Nanobody substitutions against a TfoX N-terminal domain-containing protein

A tryptophan on a strand, near a phenylalanine and several aliphatic side chains, marks this site on the target, a TfoX N-terminal domain-containing protein from Pseudomonadota. The binder is a 120-residue nanobody.

Target sequence: MLLGPVVPRGMFGGWGFFLDGTMIALVAGEALYLKTDATTRPRFEAAGSEAFVYRSRKGPVAMSYWRAPAGSEADPGAMLPWAELAVAAARRAATRKASRQQR

Starting binder: QVQLVESGGGLVQPGGSLRLSCAASGFLLRNHAMTWVRQAPGKGPEWIAVIAGGLVLYRTDSTKGRFTISRDNAKNTLYLQMTSLKPEDTALYYCAKLRGSSGGFPFAYRGPGTQVTVSS

Backbone model:
């Protein structure tokens, strides 16, 4: 399964995995979390997933990274749709950031 | 009891191939992020690839795509397929379960490793 050139970085008490400068996945607490946004979040919610909560100095922060749903880890075919949603959400986030900086 | 045991190393000529195996017991590989790491004499550890949920999340550029991480959930075994081996690939290879923590090292558990020696 190919996602392109991914770069790992330590962050959020775990490991972030970056594609083209945007974090698409986070491994924390021995669980895999995938990038979400408003478009994709309902599908993660319907699958019984939950957001990663980072414990910051100002208290807990729910992040736009949701646990890979139960059963998705069974094989590459089960994971692929969720990985594609993560990449799409990350690309939308990168596009919105670029638009704001061009204002 | 969590245990990881590597096998499949040995002496191989340049250009050769090896498949390393990592048998896991005490936990299910499919539920975790797993990695292969190598350590050459006198060097620090270098992680080679990461797989989670059947997805290859990371693959080091230093091997130029010659090494492929995979797993077999039914056998609870992680693999590293190595091709076009070069003398600079000589190292102790071990598998590990990734840890998301504030600790210094990113690995929760590791095996004892299997030696790969690439030489004429």
């Amino acid at each position: 399964m190919l996602l392109g050139p991914v770069v790992p970085r330590g962050m959020f008490g775990g490991w972030g995995f970056f594609l083209d400068g945007t974090m698409i996945a986070l491994v924390a607490g021995e669980a895999l979390y995938l990038k979400t946004d408003a478009t994709t979040r309902p599908r993660f919610e319907a699958a019984g997933s939950e957001a990663f909560v980072y414990r910051s100095r100002k208290g807990p922060v729910a992040m736009s990274y949701w646990r890979a749903p139960a059963g998705s880890e069974a094989d590459p075919g089960a994971m692929l749709p969720w990985a594609e949603l993560a990449v799409a959400a990350a690309r939308r986030a990168a596009t919105r950031k670029a638009s704001r900086q061009q204002r | 009891q969590v245990q990881l045991v590597e096998s499949g190393g040995g002496l191989v000529q340049p250009g050769g191939s090896l498949r390393l195996s990592c048998a896991a017991s005490g936990f299910l590989l499919r539920n975790h992020a797993m990695t292969w790491v190598r350590q050459a004499p006198g060097k620090g550890p270098e992680w080679i690839a990461v797989i989670a949920g059947g997805l290859v999340l990371y693959r080091t550029d230093s091997t130029k795509g010659r090494f492929t991480i995979s797993r077999d959930n039914a056998k609870n075994t992680l693999y590293l397929q190595m091709t076009s081996l070069k003398p600079e690939d000589t190292a102790l290879y071990y598998c590990a379960k990734l840890r998301g923590s504030s600790g210094g090292f990113p690995f929760a558990y590791r095996g004892p490793g299997t030696q790969v020696t690439v030489s004429s």

All structures and binding effects here are computed, and only experiments could confirm them. Numbering is sequential along each chain, not an antibody scheme. Each variant adds substitutions to the best design so far, initially the starting binder.

1. Good or bad for binding: R30S/V56P/L57V/P106D? Prediction: Very bad. No reliable binding pose emerges. Beforehand, binder Leu57 rests on target Phe17 and binder Pro106 on target Trp15. Shortening one and charging the other may spoil these nonpolar contacts, though no substitution is tested alone.

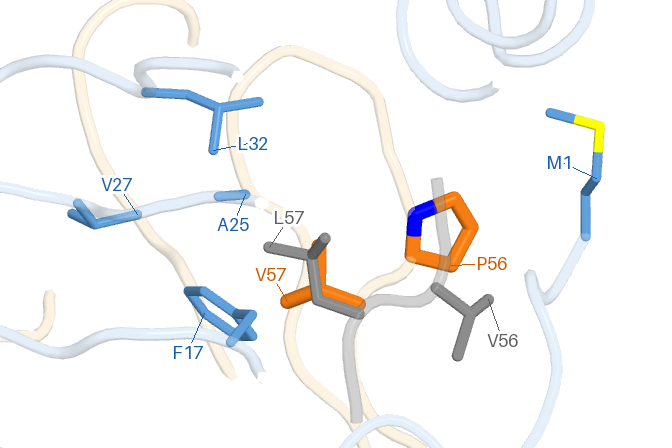
L57V and V56P near target Met1, Phe17 and Leu32, with old side chains gray, new ones orange and target residues blue. These views use one predicted model apiece and draw its polar contacts as dashes; the text follows the consensus of the predictions, so the two can differ.

2. Is the binder predicted to bind better with N31D/Y58W? Prediction: No, far worse. The binder cannot be placed with confidence. Its Asn31 only grazes target Glu30 and Glu73, but an aspartate could repel both. Enlarging binder Tyr58 might also disturb its contact with target Pro8.

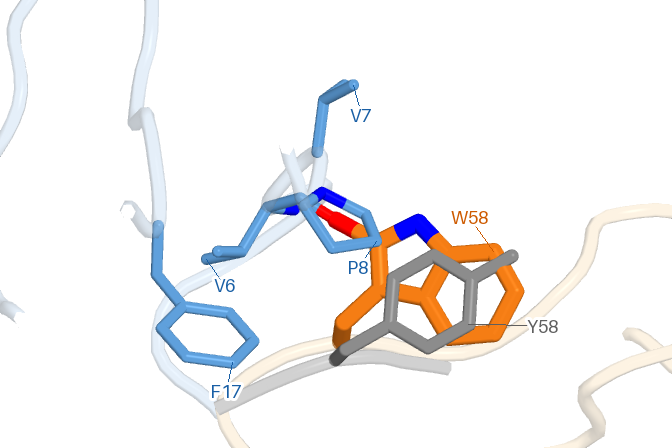
Y58W near target Val6, Pro8 and Phe17.

3. What is the expected binding outcome of V50E/A52H/L55N/L98Y? Prediction: Probably greatly diminished binding, with no convincing complex. Binder Val50 originally meets target Phe17, and binder Leu55 meets target Met1, Leu3, Met79 and Ala83. Polar replacements plausibly suit these oily surfaces poorly, while the added rings may crowd the interface.

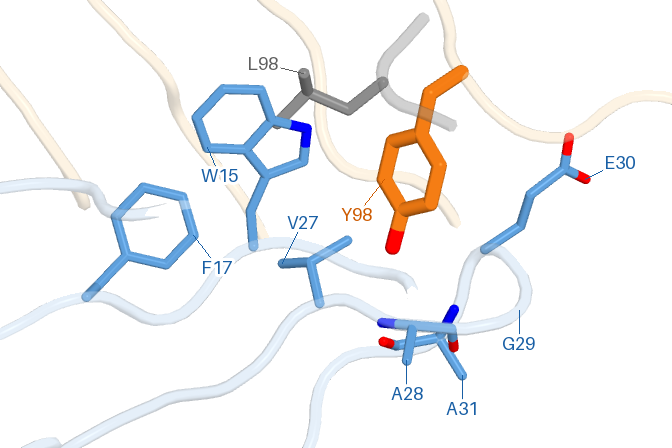
L98Y, laid onto the earlier pose, near target Trp15, Phe17 and Val27.

4. Good or bad for binding: G53K? Prediction: Good. In CDR2, glycine only brushes target Ser72, Glu73 and Met79, whereas lysine lies against target Leu32, Glu73 and Met79. Its long chain likely fills vacant space, and its charge may suit the nearby glutamate. Binder Leu98 also gains contact with target Val27. G53K is carried forward.

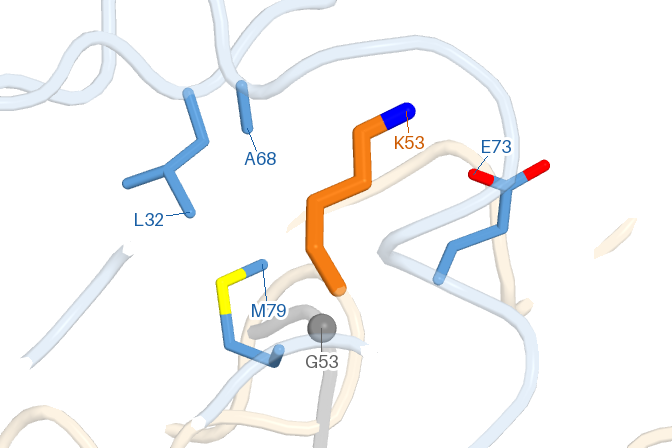
G53K among target Leu32, Glu73 and Met79.

5. Is the binder predicted to bind better with V50I/L57M? Prediction: No, far worse. Binder Val50 and Leu57 both lean on target Phe17, with the leucine also reaching target Leu32. The variant has no dependable pose despite staying hydrophobic, suggesting that shape matters here.

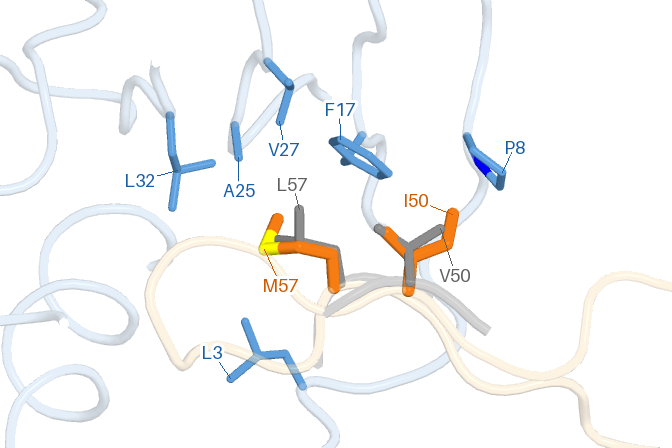
V50I and L57M near target Phe17 and Leu32.

6. What is the expected binding outcome of L57I? Prediction: Probably diminished binding. Isoleucine keeps target Phe17 but trades target Leu32 for Val6. The binder shifts: its Leu55 gains target Leu32, but its Trp47, Lys53 and Leu55 lose target Trp15, Met79 and Leu3, respectively. Branching nearer the backbone may fit less well.

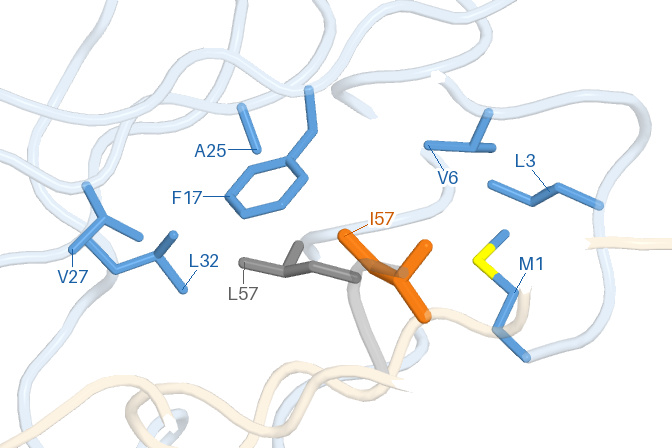
L57I near target Val6, Phe17 and Leu32.

7. Good or bad for binding: L55Y/Y58M/K97H/P106Y? Prediction: Very bad, leaving the binder's placement uncertain. Mostly neutral histidine is unlikely to preserve the salt bridge between binder Lys97 and target Glu30. The other substitutions reshape side chains that touch target Met79, Pro8 and Trp15, so the cause is unresolved.

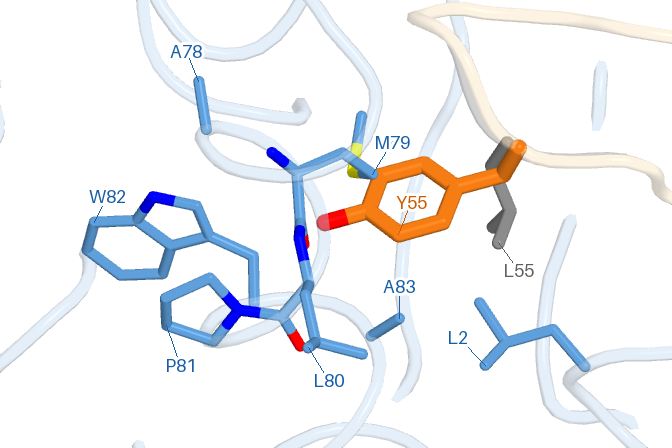
L55Y, laid onto the earlier pose, near target Met79, Trp82 and Ala83.

8. Is the binder predicted to bind better with A33I/S101G? Prediction: Yes, better. Binder Ile33 keeps alanine's contact with target Val27 and may cover it more fully. In CDR3, Gly101 gives up serine's packing with target Gly10 and Trp15 and its hydrogen bond to target Gly14. As the pose moves, some CDR2 packing is lost, but binder Lys53 and Gly54 gain hydrogen bonds to the target backbone at Glu30 and Glu73, respectively. Either substitution could be responsible, and both are kept.

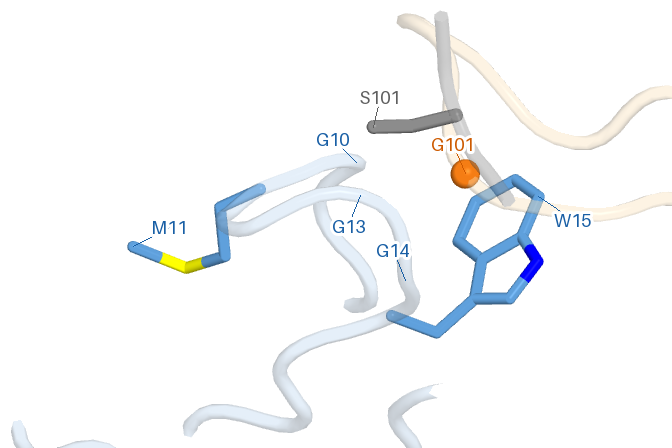
S101G beside target Gly10, Gly14 and Trp15.

9. What is the expected binding outcome of G54H/R99L? Prediction: Probably greatly diminished binding. Binder His54 meets target Asp75 and Pro76 but lacks glycine's backbone bond to target Glu73. The binder moves, and its Lys53 loses the bond to target Glu30 while its His32 gains one. Binder Leu99 retains arginine's backbone bond to target Trp15, so bulk at position 54 is the likelier cause.

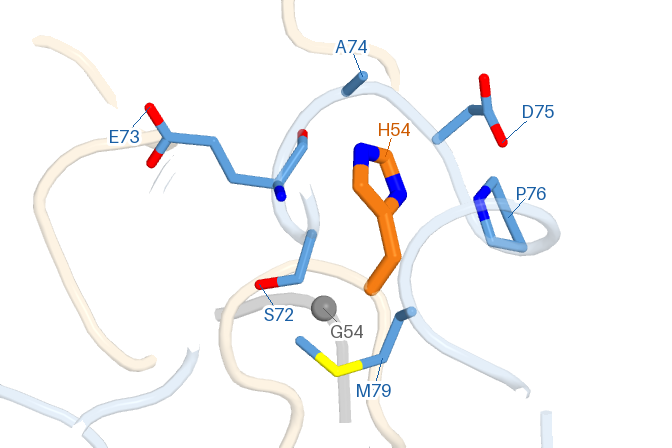
G54H beside target Glu73, Asp75 and Pro76.

10. Good or bad for binding: V56I/Y58W? Prediction: Good. Binder Val56 hardly reaches target Leu2 and Leu3, whereas the larger isoleucine settles against target Pro76. Binder Trp58 loses tyrosine's contact with target Leu2 but keeps the backbone bonds to target Leu3 and Val6. Binder Leu55 and Leu98 gain target Leu3 and Trp15, respectively, and the added packing may outweigh a hydrogen bond lost at binder Gly54. Both substitutions are kept.

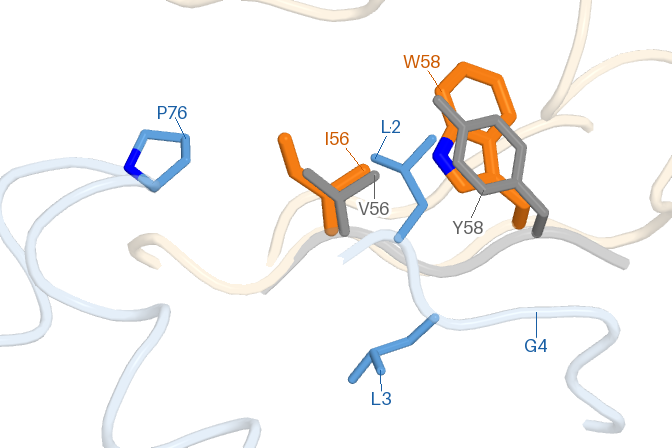
V56I and Y58W near target Leu2, Leu3 and Pro76.

11. Is the binder predicted to bind better with K53G/L57T? Prediction: No, far worse, and without a trustworthy pose. Glycine removes the lysine that helps in variant 4, which now contacts target Glu30, Leu32 and Glu73. Threonine puts a hydroxyl where leucine meets hydrophobic target Leu3, Val6 and Phe17. Both could contribute.

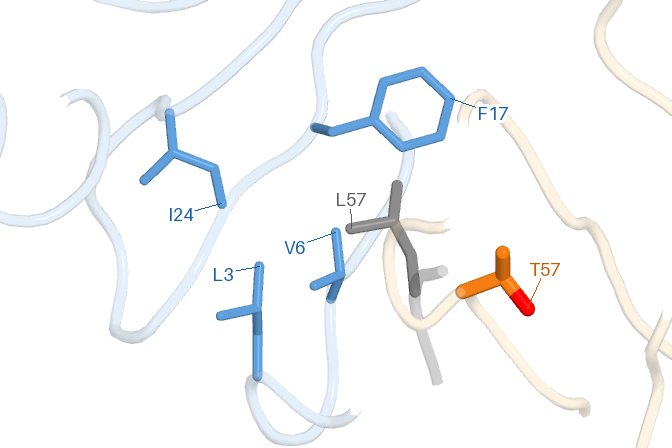
L57T near target Leu3, Val6 and Phe17.

12. What is the expected binding outcome of N31Y/I56F/R59M/L98D? Prediction: Probably much weaker binding, with no well-defined complex. Aspartate seems a poor substitute for binder Leu98 against target Trp15, and phenylalanine may be too large beside target Pro76. Binder Asn31 and Arg59 have only marginal contacts to lose.

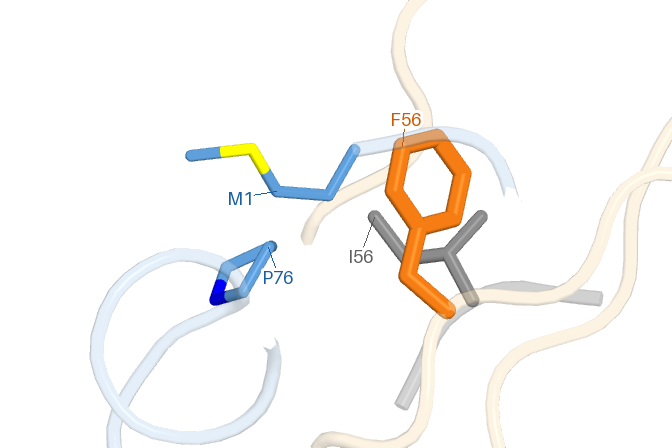
I56F near target Met1 and Pro76.

13. Good or bad for binding: A52V/W58Y/R99E/G104P? Prediction: Good. Binder Val52 presses on target Val27, which alanine only skims. Binder Tyr58 and Glu99 preserve their predecessors' backbone bonds. Binder Pro104, like glycine, scarcely meets target Trp15, but may stiffen CDR3: in that loop, Gly100 gains a backbone bond to target Trp15, and Phe105 gains contact with target Pro8 and Trp15. Some contacts elsewhere disappear, and no substitution can be credited alone. All four are carried forward.

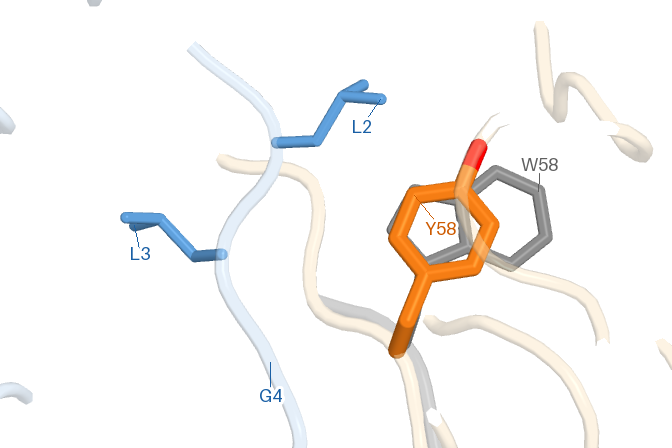
W58Y beside target Leu2, Leu3 and Gly4.

14. Is the binder predicted to bind better with H32S/L57V/E99R/S102G? Prediction: No, far worse. Contacts at the substituted positions do not explain this: binder Val57 and Arg99 keep the same partners, while positions 32 and 102 have little or no contact. The effect may be indirect, since binder Gly100 and Phe105 lose target Trp15 and binder Lys64 loses packing with target Gly4, despite gains elsewhere.

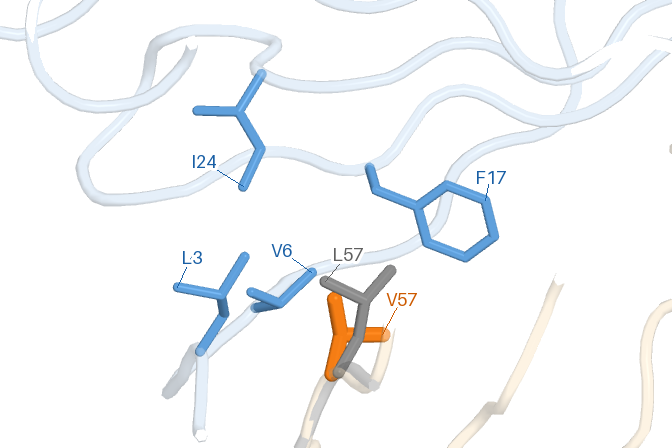
L57V near target Leu3, Val6 and Phe17.

15. What is the expected binding outcome of L57E/F105S? Prediction: Probably greatly diminished binding. No credible pose remains. Glutamate brings charge to leucine's place among target Leu3, Val6 and Phe17, and serine removes the ring lying against target Pro8, Trp15 and Phe17. Both likely undermine hydrophobic packing.

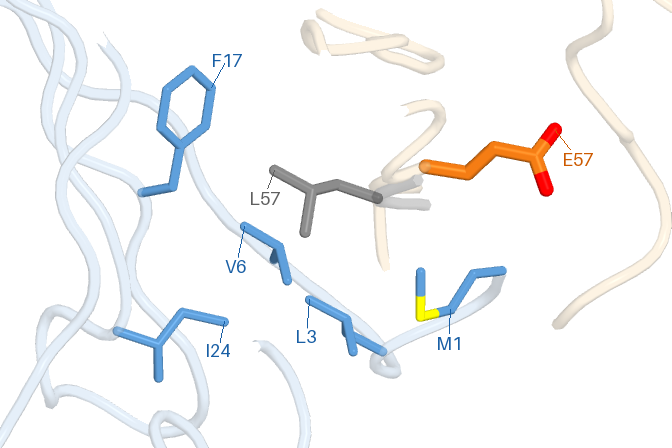
L57E near target Leu3, Val6 and Phe17.

16. Good or bad for binding: V52W/G54S/G101H/P104L? Prediction: Very bad, with no clear docking arrangement. Tryptophan may overfill valine's space against target Val27. The replaced glycines lie close to the target, where side chains could clash, and removing proline may loosen CDR3.

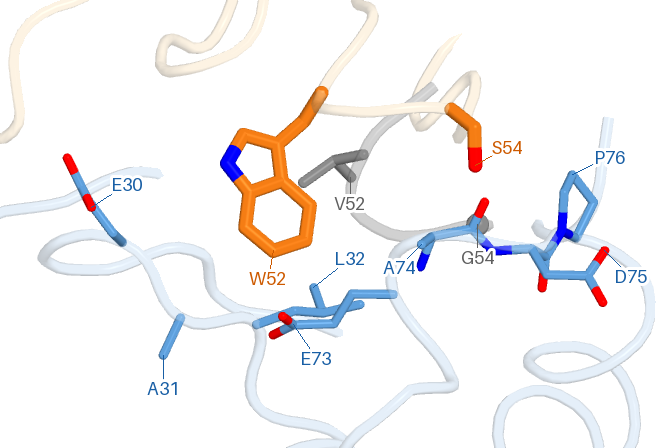
V52W and G54S near target Leu32, Glu73 and Pro76.

The best design overall is variant 13, predicted to bind far better than the start. It carries A33I/A52V/G53K/V56I/R99E/S101G/G104P.

Final binder: QVQLVESGGGLVQPGGSLRLSCAASGFLLRNHIMTWVRQAPGKGPEWIAVIVKGLILYRTDSTKGRFTISRDNAKNTLYLQMTSLKPEDTALYYCAKLEGGSGPFPFAYRGPGTQVTVSS

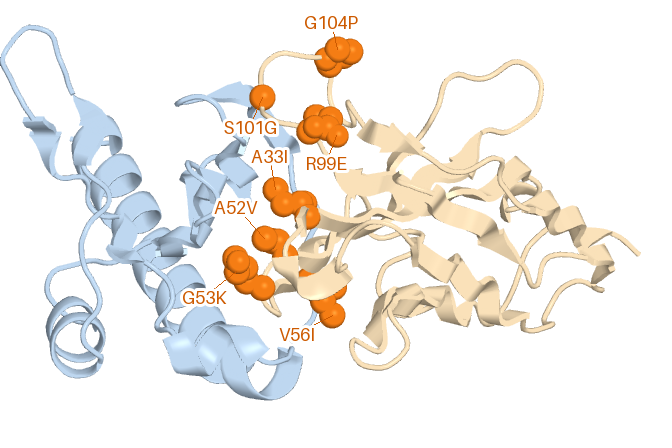
The final complex, with the target pale blue, the binder pale orange and side chains that differ from the start as orange spheres.

The predictions favor a binder that covers this target's hydrophobic surface with closely fitted side chains. In CDR2, that means Leu57 against target Leu3, Val6 and Phe17, Leu55 against target Leu32 and Met79, and a long Lys53 reaching target Leu32 and Glu73. Medium aliphatic residues appear to suit binder positions 33 and 52, against target Val27, and 56, against target Pro76. CDR3 supplies aromatic Phe105 against target Pro8, Trp15 and Phe17. Backbone hydrogen bonds join binder position 58, as tyrosine or tryptophan, to target Leu3 and Val6, and binder positions 99 and 100 to target Trp15.

The predictions argue against replacing binder Leu57, even conservatively, putting polar groups on the hydrophobic patch, placing large rings at binder position 52, or enlarging binder Gly54. Only G53K and L57I are tested alone, so the other preferences are inferences from combined substitutions.